The binder covers a largely helical face of a DUF1484 domain-containing protein from Noviherbaspirillum, where aromatic and aliphatic side chains lie among charged ones. All structures and binding outcomes here come from a prediction model, and none is measured.

Target sequence: MEINRIKQQLARVEQSIEFAREMCERNTQKQICASLRSLNRESAQLKYSLADTRHDEAFRNYGEHLRDTGEFLMRSSERLQHKDTRSALVQLHDELFVLADYLQ

Starting sequence of the 93-residue minibinder: DLEELLEIFKKQDSDPSFFFIVFFFDAFIEADDDDDAIDALDFLLRFLARRLGFSKEEISSFRKRLKSALKSGKLDDFLEYLLEHIIERARRQ

Computed backbone of the complex, before any changes:
Amino acid sequence: MEINRIKQQLARVEQSIEFAREMCERNTQKQICASLRSLNRESAQLKYSLADTRHDEAFRNYGEHLRDTGEFLMRSSERLQHKDTRSALVQLHDELFVLADYLQ
Amino acid sequence: DLEELLEIFKKQDSDPSFFFIVFFFDAFIEADDDDDAIDALDFLLRFLARRLGFSKEEISSFRKRLKSALKSGKLDDFLEYLLEHIIERARRQ
């Protein structure tokens, strides 16, 4: 597991979360906005855990749940009418899957 | 409620993946309609089975209770029931 690559990818995920959150707020999508706030809290927690470096198996489990999160966001995006919000969620999904691959 | 669950996981100095319970539970609470609620619950139940060892029977019971709660308009009662069981199981970890 390469910590620097993971940190770089996490930064890309955080940027994607912020962009998606901005689009979501314009669209007043309550569930998606809550999910993005929660994901932002969890990404901060992952940064904290990476500083510790004692939990390699925990990172693999985290990756599995990142895939679940991405799947949920993709399914949620398919129900949206707003094109810009859908695109932001698709991009976030892609960045989450790259991160999950690095934690594998 | 959710803060209590988060404090339990912090005290355990445990696997950061447990914060995904909070993620999906928040998504469930903030659902825009019944389909959104069911979708979030399905992902939460996947986590409960995988990470907290809830049996298939327990998972099925949660689904049945959700359907009943949606039909009867008692979703708040279901949320309390679900959260109590998650917290109890997490404390035993």
């Amino acid at each position: 597991m390469e910590i620097n690559r993971i940190k770089q990818q996490l930064a890309r995920v955080e940027q994607s979360i912020e962009f998606a959150r901005e689009m979501c707020e314009r669209n007043t999508q309550k569930q998606i906005c809550a999910s993005l706030r929660s994901l932002n809290r969890e990404s901060a927690q992952l940064k904290y855990s990476l500083a510790d470096t004692r939990h390699d198996e925990a990172f693999r489990n985290y990756g599995e749940h990142l895939r679940d999160t991405g799947e949920f966001l993709m399914r949620s995006s398919e129900r949206l009418q707003h094109k810009d919000t859908r695109s932001a969620l698709v991009q976030l999904h892609d960045e989450l899957f790259v991160l999950a691959d690095y934690l594998q | 409620d959710l803060e209590e669950l988060l404090e339990i996981f912090k005290k355990q100095d445990s696997d950061p993946s447990f914060f995904f319970i909070v993620f999906f539970f928040d998504a469930f609470i903030e659902a825009d309609d019944d389909d959104d609620a069911i979708d979030a619950l399905d992902f939460l139940l996947r986590f409960l089975a995988r990470r907290l060892g809830f049996s298939k029977e327990e998972i099925s019971s949660f689904r049945k209770r959700l359907k009943s709660a949606l039909k009867s308009g008692k979703l708040d009662d279901f949320l309390e029931y679900l959260l109590e069981h998650i917290i109890e199981r997490a404390r035993r970890q």

Every change is to the binder, mostly along its second and third helices. Each mutant is built on the running best and compared with it, beginning with the starting design.

The first mutant has arginine in place of Phe43, a third-helix residue lying against target Asp68, Glu71, Phe72 and Arg75. In silico, affinity declines steeply, and no reliable complex emerges. Despite the nearby acids, a positive charge may be a poor substitute for a nonpolar surface beside target Phe72 and Arg75.

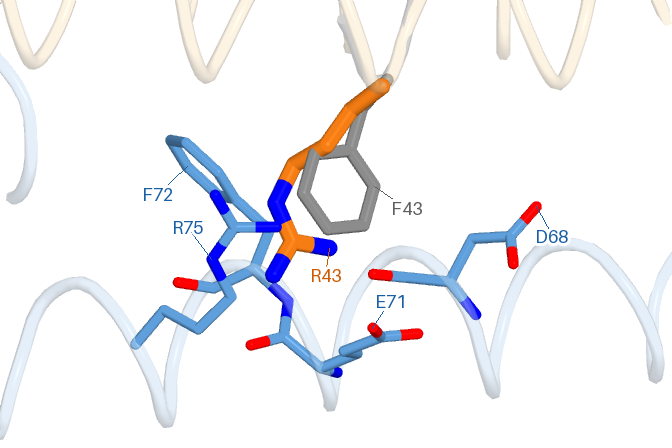
Arginine (orange) in place of Phe43 (gray), overlaid on the earlier pose, with target Asp68, Glu71, Phe72 and Arg75 in blue. In every panel, a dashed line is a polar contact in that particular model; the description keeps to bonds found in a majority of the models.

Next come leucine in place of Phe20, glutamate in place of Asp36 and glutamine in place of Arg51. On the target, Phe20 touches Tyr62, His65 and Leu66, Asp36 meets Gln31 and Arg79, and Arg51 touches Asn61 and His65. With these changes, predicted binding weakens greatly. The binder's placement is uncertain, and no single change can be blamed.

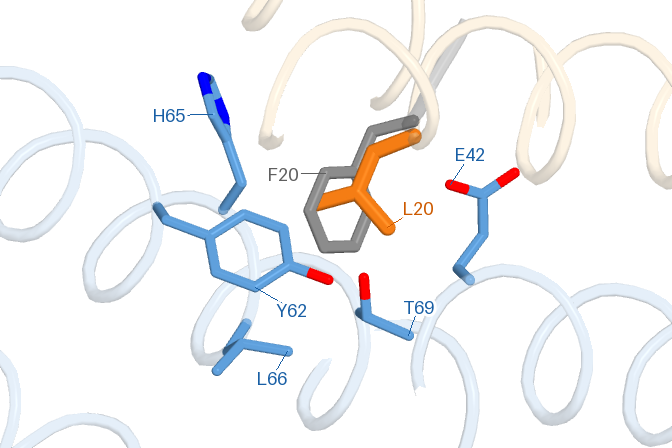
Leucine in place of Phe20, near target Tyr62, His65 and Leu66.

Leucine goes in place of Ala27, a second-helix residue that touches target Phe72 and hydrogen-bonds through its backbone to target Gln31. The model has this mutant binding far worse, without a settled position. Leucine probably needs more room than this spot offers.

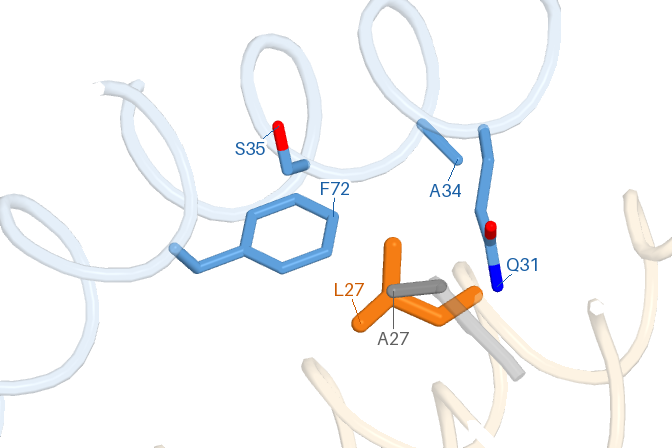
Leucine in place of Ala27, near target Gln31 and Phe72.

The next mutant has glutamate in place of Asp26, which forms a salt bridge from the second helix to target Arg41. Predicted binding moves upward, and this becomes the running best. The bridge persists, and binder Arg51 gains a hydrogen bond to target His65. The extra methylene may let the same charge reach its partner more comfortably.

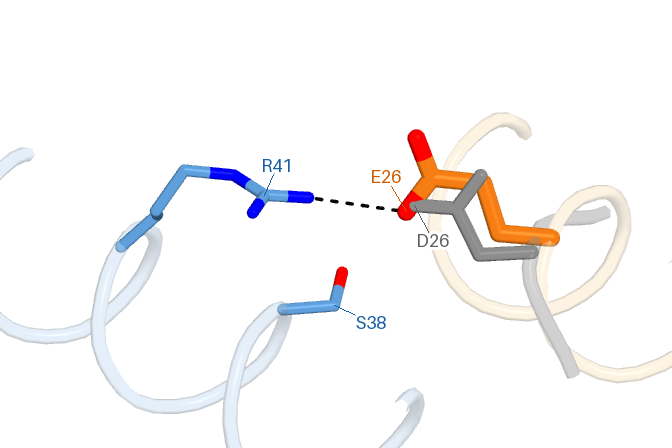
Glutamate in place of Asp26, with target Ser38 and Arg41.

Methionine in place of Phe23 and asparagine in place of Phe24 come with lysine in place of Arg46. Phe23 touches target Ser35, Ser38, Leu39, Thr69 and Phe72, Phe24 touches target Asp68 and Phe72, and Arg46 pairs with target Asp68 and Glu71. Computed affinity falls far below the running best, and the complex is unresolved. Losing neighbouring rings may strip too much nonpolar surface, though the lysine could also contribute.

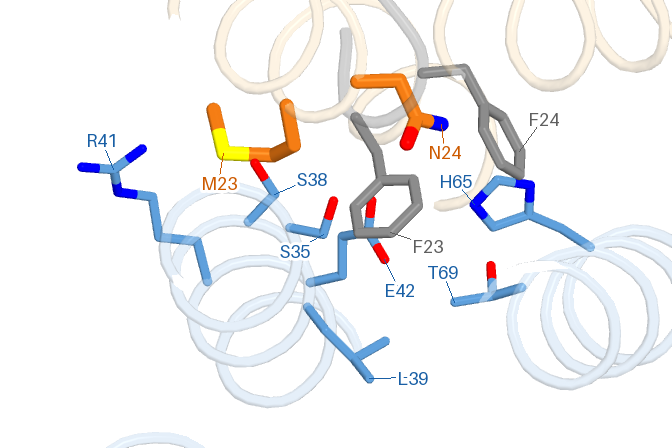
Methionine in place of Phe23 and asparagine in place of Phe24, near target Ser38, Leu39 and Thr69.

Another mutant carries alanine in place of Phe20, leucine in place of Phe23 and methionine in place of Phe43. These rings lie against target Tyr62, His65 and Leu66, against the patch around target Leu39 and Thr69, and against target Asp68, Glu71, Phe72 and Arg75, respectively. With all three changes, predicted binding improves, and they join Glu26 in the running best.

Ala20 keeps only target His65, Leu23 touches target Ser38, Leu39, His65 and Thr69, and Met43 keeps its predecessor's partners except Arg75. Binder Ala27 now rests against target Gln31 and binder Ala40 against target Phe72, while binder Phe47 and Arg51 lose their hold on target His65. Smaller nonpolar side chains may let the helices seat more closely, but the credit belongs to the set.

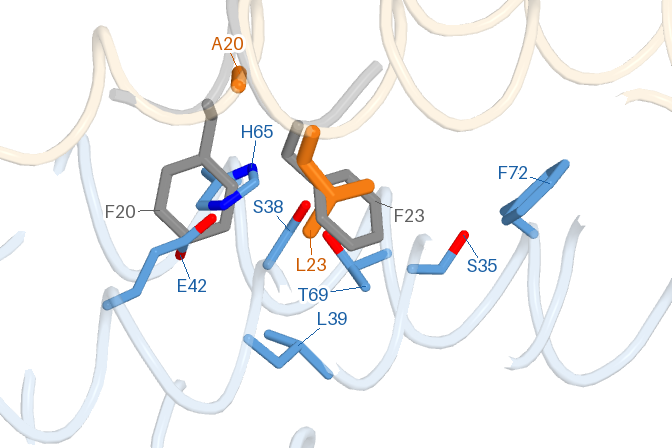
Leucine in place of Phe23 and alanine in place of Phe20, near target Ser38, Leu39, His65 and Thr69.

Tyrosine then goes in place of Met43, which touches target Asp68, Glu71 and Phe72. The model has it binding about the same, so methionine stays. Tyrosine keeps those partners and adds a hydrogen bond to Glu71, but contacts slip elsewhere, including binder Phe24 with target Thr69. Gains and losses may cancel at a position that seems to accept either a ring or a flexible nonpolar chain.

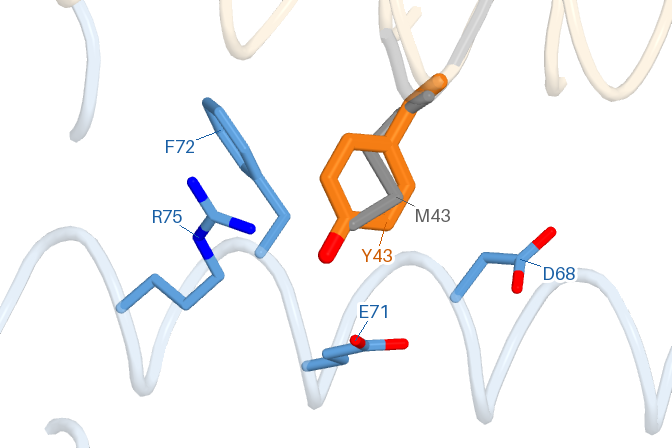
Tyrosine in place of Met43, with target Asp68, Glu71, Phe72 and Arg75.

Leucine in place of Ala27 returns on the present background, where the alanine touches both target Gln31 and Phe72. The predicted direction is sharply downward, with no dependable arrangement of the chains. Trimming the nearby phenylalanines apparently has not made room here.

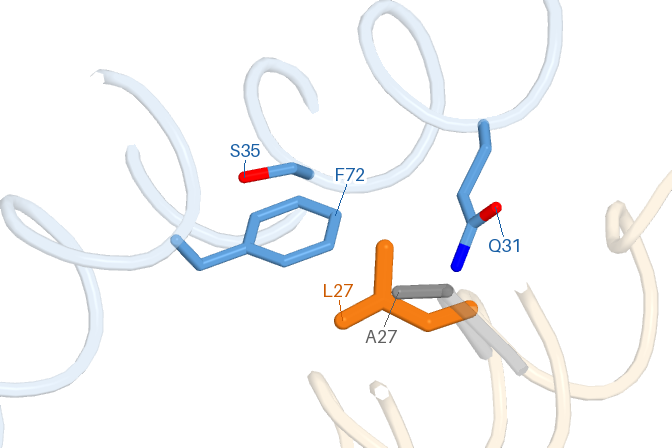
Leucine in place of Ala27, near target Gln31, Ser35 and Phe72.

The following mutant has threonine in place of Asp32, serine in place of Asp36 and glutamate in place of Ala40. Asp32 grazes target Gln29, Lys30 and Gln31 from a loop, Asp36 links target Gln31 and Arg79, and Ala40 touches target Phe72. In silico, affinity drops heavily and the docking becomes doubtful. Removing a salt bridge and pressing a charge against a ring are both plausible causes.

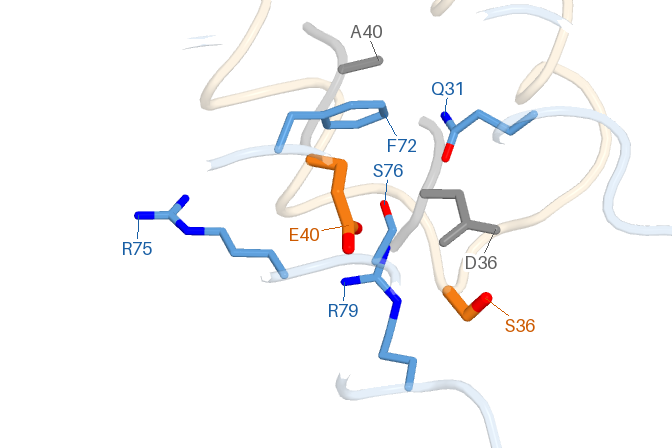
Glutamate in place of Ala40 and serine in place of Asp36, overlaid on the earlier pose near target Gln31, Phe72 and Arg79.

Leucine in place of Asp15 accompanies aspartate in place of Leu23 and alanine in place of Ser72. Asp15 touches target Ala58, Leu23 sits against target Leu39 and its neighbours, and binder Ser72 has no lasting target contact. Modelled binding weakens severely, leaving no credible complex. Burying a carboxylate at position 23 is the likeliest cost, though it is not isolated.

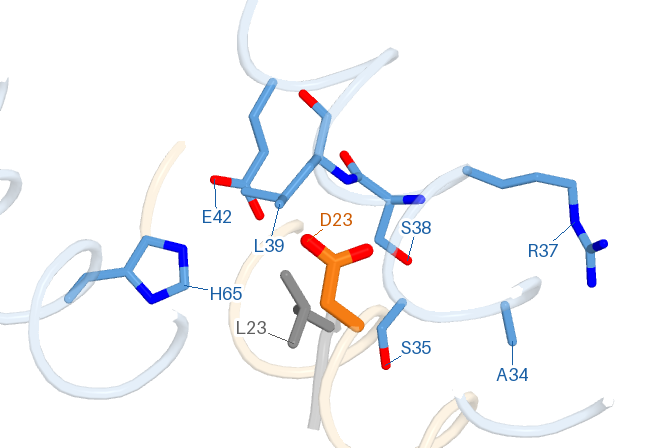
Aspartate in place of Leu23, overlaid on the earlier pose near target Ser38, Leu39 and His65.

Next are isoleucine in place of Phe19, aspartate in place of Glu30 and proline in place of Arg46. Phe19 touches target Glu42 and Gln45, Glu30 meets target Gln31 backbone to backbone and touches target Ala34, and Arg46 bridges target Asp68 and Glu71. The mutant is expected to bind far worse and cannot be placed reliably. Proline removes the bridging charge and may also distort the third helix.

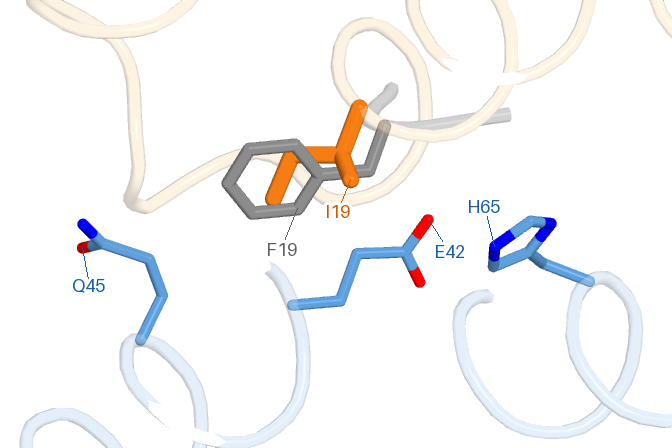
Isoleucine in place of Phe19, overlaid on the earlier pose near target Glu42 and Gln45.

Tryptophan in place of Glu26 comes with asparagine in place of Ala37 and asparagine in place of Arg46. Glu26 engages target Ser38 and Arg41, Ala37 brushes target Gln31, and Arg46 pairs with target Asp68 and Glu71. Predicted binding heads steeply downward, with the complex ill defined. Losing charge pairs on both helices could explain this, as could crowding at position 37.

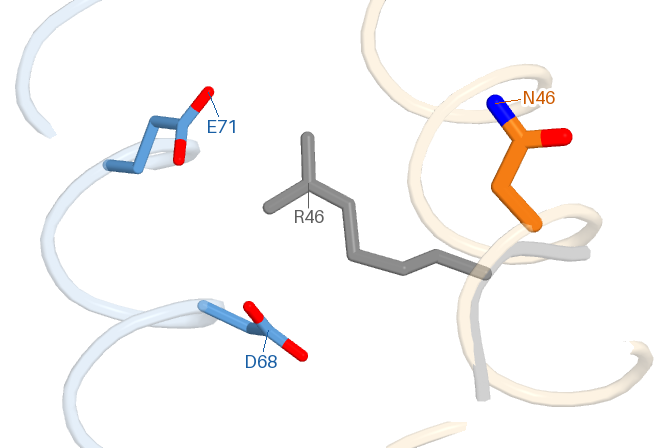
Asparagine in place of Arg46, overlaid on the earlier pose with target Asp68 and Glu71.

Another mutant has glutamate in place of Ala20, leucine in place of Phe24 and leucine in place of Glu30. On the target, Ala20 touches His65, Phe24 covers Asp68, Thr69 and Phe72, and Glu30 meets Gln31 and Ala34. Computed affinity is far below the running best, and no firm binding mode appears. The new charge or the lost ring may disturb the central packing.

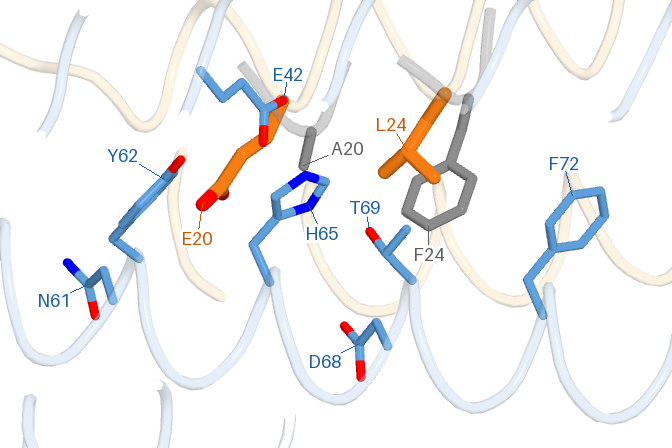
Glutamate in place of Ala20 and leucine in place of Phe24, near target His65, Thr69 and Phe72.

Threonine goes in place of Phe47, a third-helix residue that no longer keeps steady contact with the target. With this change, predicted binding holds steady, and the running best stands. Threonine makes no lasting contact either, although binder Asp35 now touches target Arg79 and binder Arg51 pairs with target Glu64. The ring appears dispensable on this background.

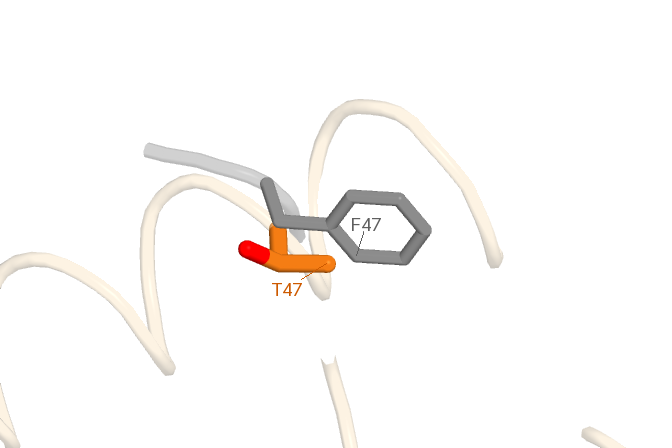
Threonine in place of Phe47, with no target residue near enough to draw.

Aspartate goes in place of Ala37, which only skims target Gln31. The model has it binding far worse, with no trustworthy placement. So faint a contact does not explain the loss. One possibility is that another acid, directly after the binder's run of aspartates, unsettles the start of the third helix.

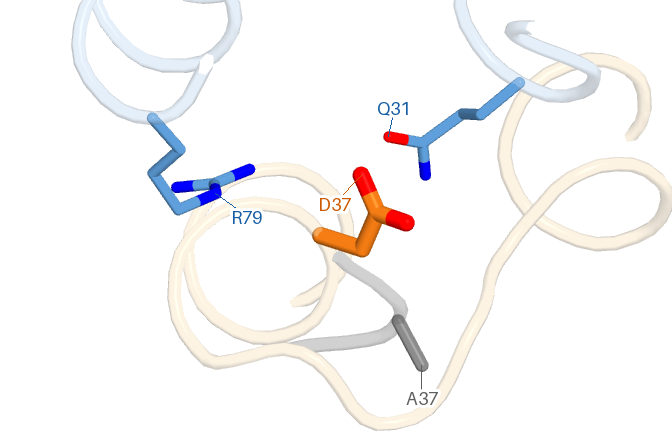
Aspartate in place of Ala37, overlaid on the earlier pose near target Gln31 and Arg79.

Glycine goes in place of Asp36, which touches target Gln31, shares a backbone hydrogen bond with it and forms a salt bridge to target Arg79. The predicted direction is strongly downward, and the chains find no convincing fit. Glycine cannot make the bridge and may loosen the helix, so this single change suggests that the aspartate matters.

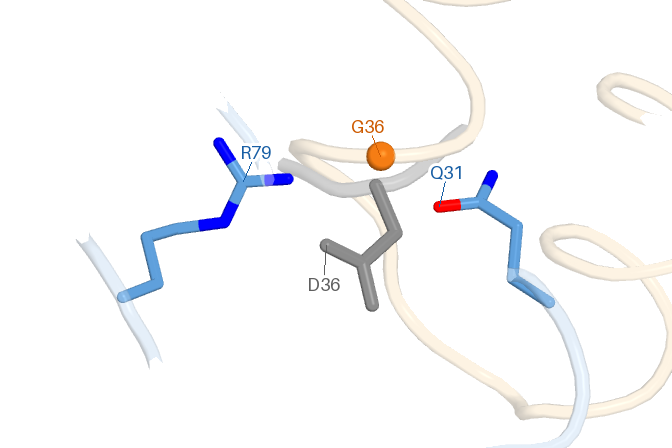
Glycine in place of Asp36, overlaid on the earlier pose with target Gln31 and Arg79.

Asparagine in place of Leu23 is combined with leucine in place of Glu30 and glutamate in place of Asp32. Leu23 touches target Ser38, Leu39, His65 and Thr69, while the other two lie by target Gln31. In silico, affinity declines greatly, and the interface is uncertain. A polar amide probably suits the Leu39 patch poorly, though its effect cannot be separated from the others.

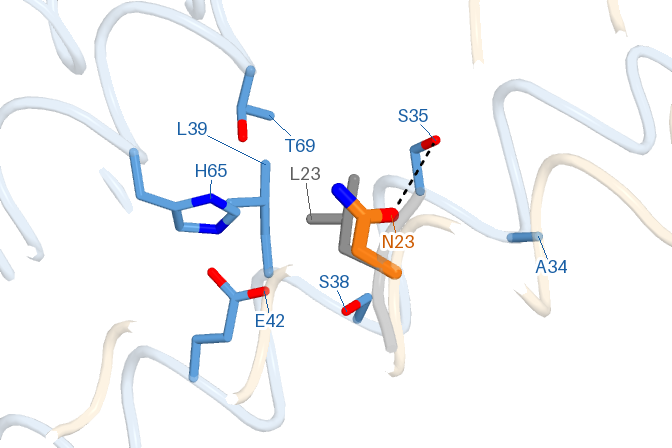
Asparagine in place of Leu23, near target Ser38, Leu39, His65 and Thr69.

The next mutant has isoleucine in place of Ala31, arginine in place of Asp36 and glycine in place of Ala40. Ala31 brushes target Gln31 from the loop, Asp36 pairs with target Arg79, and Ala40 touches target Phe72. Predicted binding weakens drastically, without a reliable complex. Arginine facing Arg79 would turn attraction into repulsion, and glycine may add to the damage.

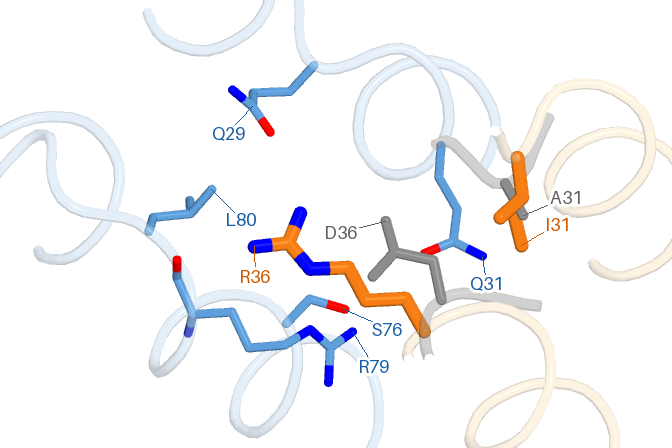
Arginine in place of Asp36 and isoleucine in place of Ala31, overlaid on the earlier pose near target Gln31 and Arg79.

Aspartate in place of Pro16 comes with leucine in place of Ala27 and glutamine in place of Arg51. On the target, Pro16 touches Tyr62, Ala27 touches Gln31 and Phe72, and Arg51 touches Asn61. The mutant is computed to bind far worse, its position unresolved. Leucine at 27 does as much alone, so little can be learned about its companions.

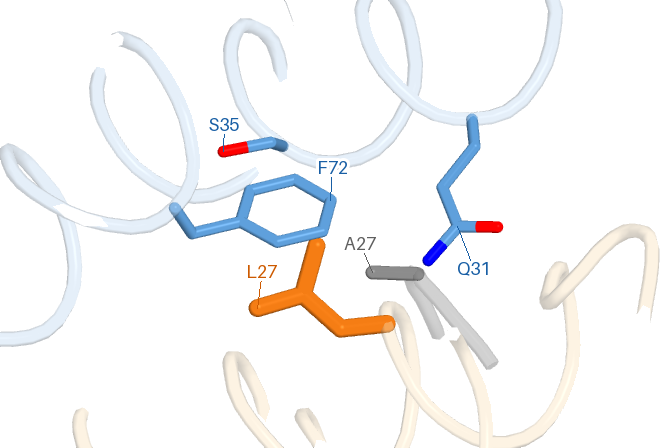
Leucine in place of Ala27, with target Gln31, Ser35 and Phe72.

The overall best design carries Ala20, Leu23, Glu26 and Met43. It is predicted to bind far better than the starting design, and its interface is modelled with confidence.

Final sequence: DLEELLEIFKKQDSDPSFFAIVLFFEAFIEADDDDDAIDALDMLLRFLARRLGFSKEEISSFRKRLKSALKSGKLDDFLEYLLEHIIERARRQ

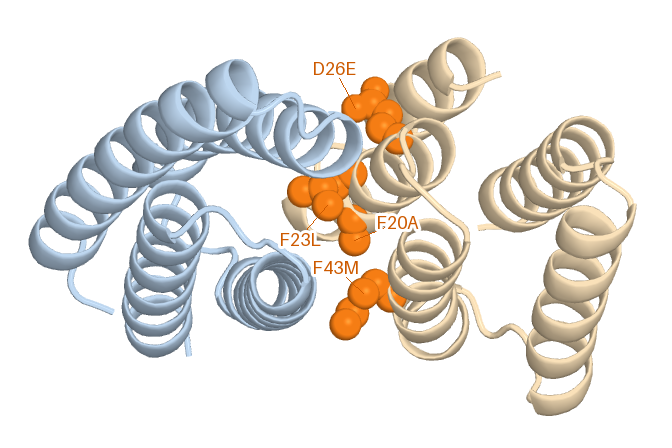
The whole final complex, with the target pale blue, the binder pale orange and the side chains that differ from the start as orange spheres.

For this target, the predictions favor a closely fitted nonpolar centre on the binder's second and third helices. Binder Ala20, Leu23 and Phe24 cover the patch formed by target Leu39, His65, Thr69 and Phe72, with the preferences at those positions resting on combined changes. Position 43 takes methionine or tyrosine about equally well. Small side chains suit the approach to target Gln31 and Phe72, most clearly alanine at 27 and probably also at 40.

Around that centre, the predictions favor complementary charges: binder Glu26 for target Arg41, binder Asp36 and Asp39 for target Arg79, and binder Arg46 and Arg50 for target Glu64, Asp68 and Glu71. Backbone hydrogen bonds to target Gln31 secure one end, while binder position 47 has some freedom. The changes most clearly disfavored are leucine at 27, glycine at 36, aspartate at 37 and arginine at 43. Less directly, the predictions also argue against polar side chains at 23, charge at 20 or 40, and giving up the ring at 24 or the arginine at 46.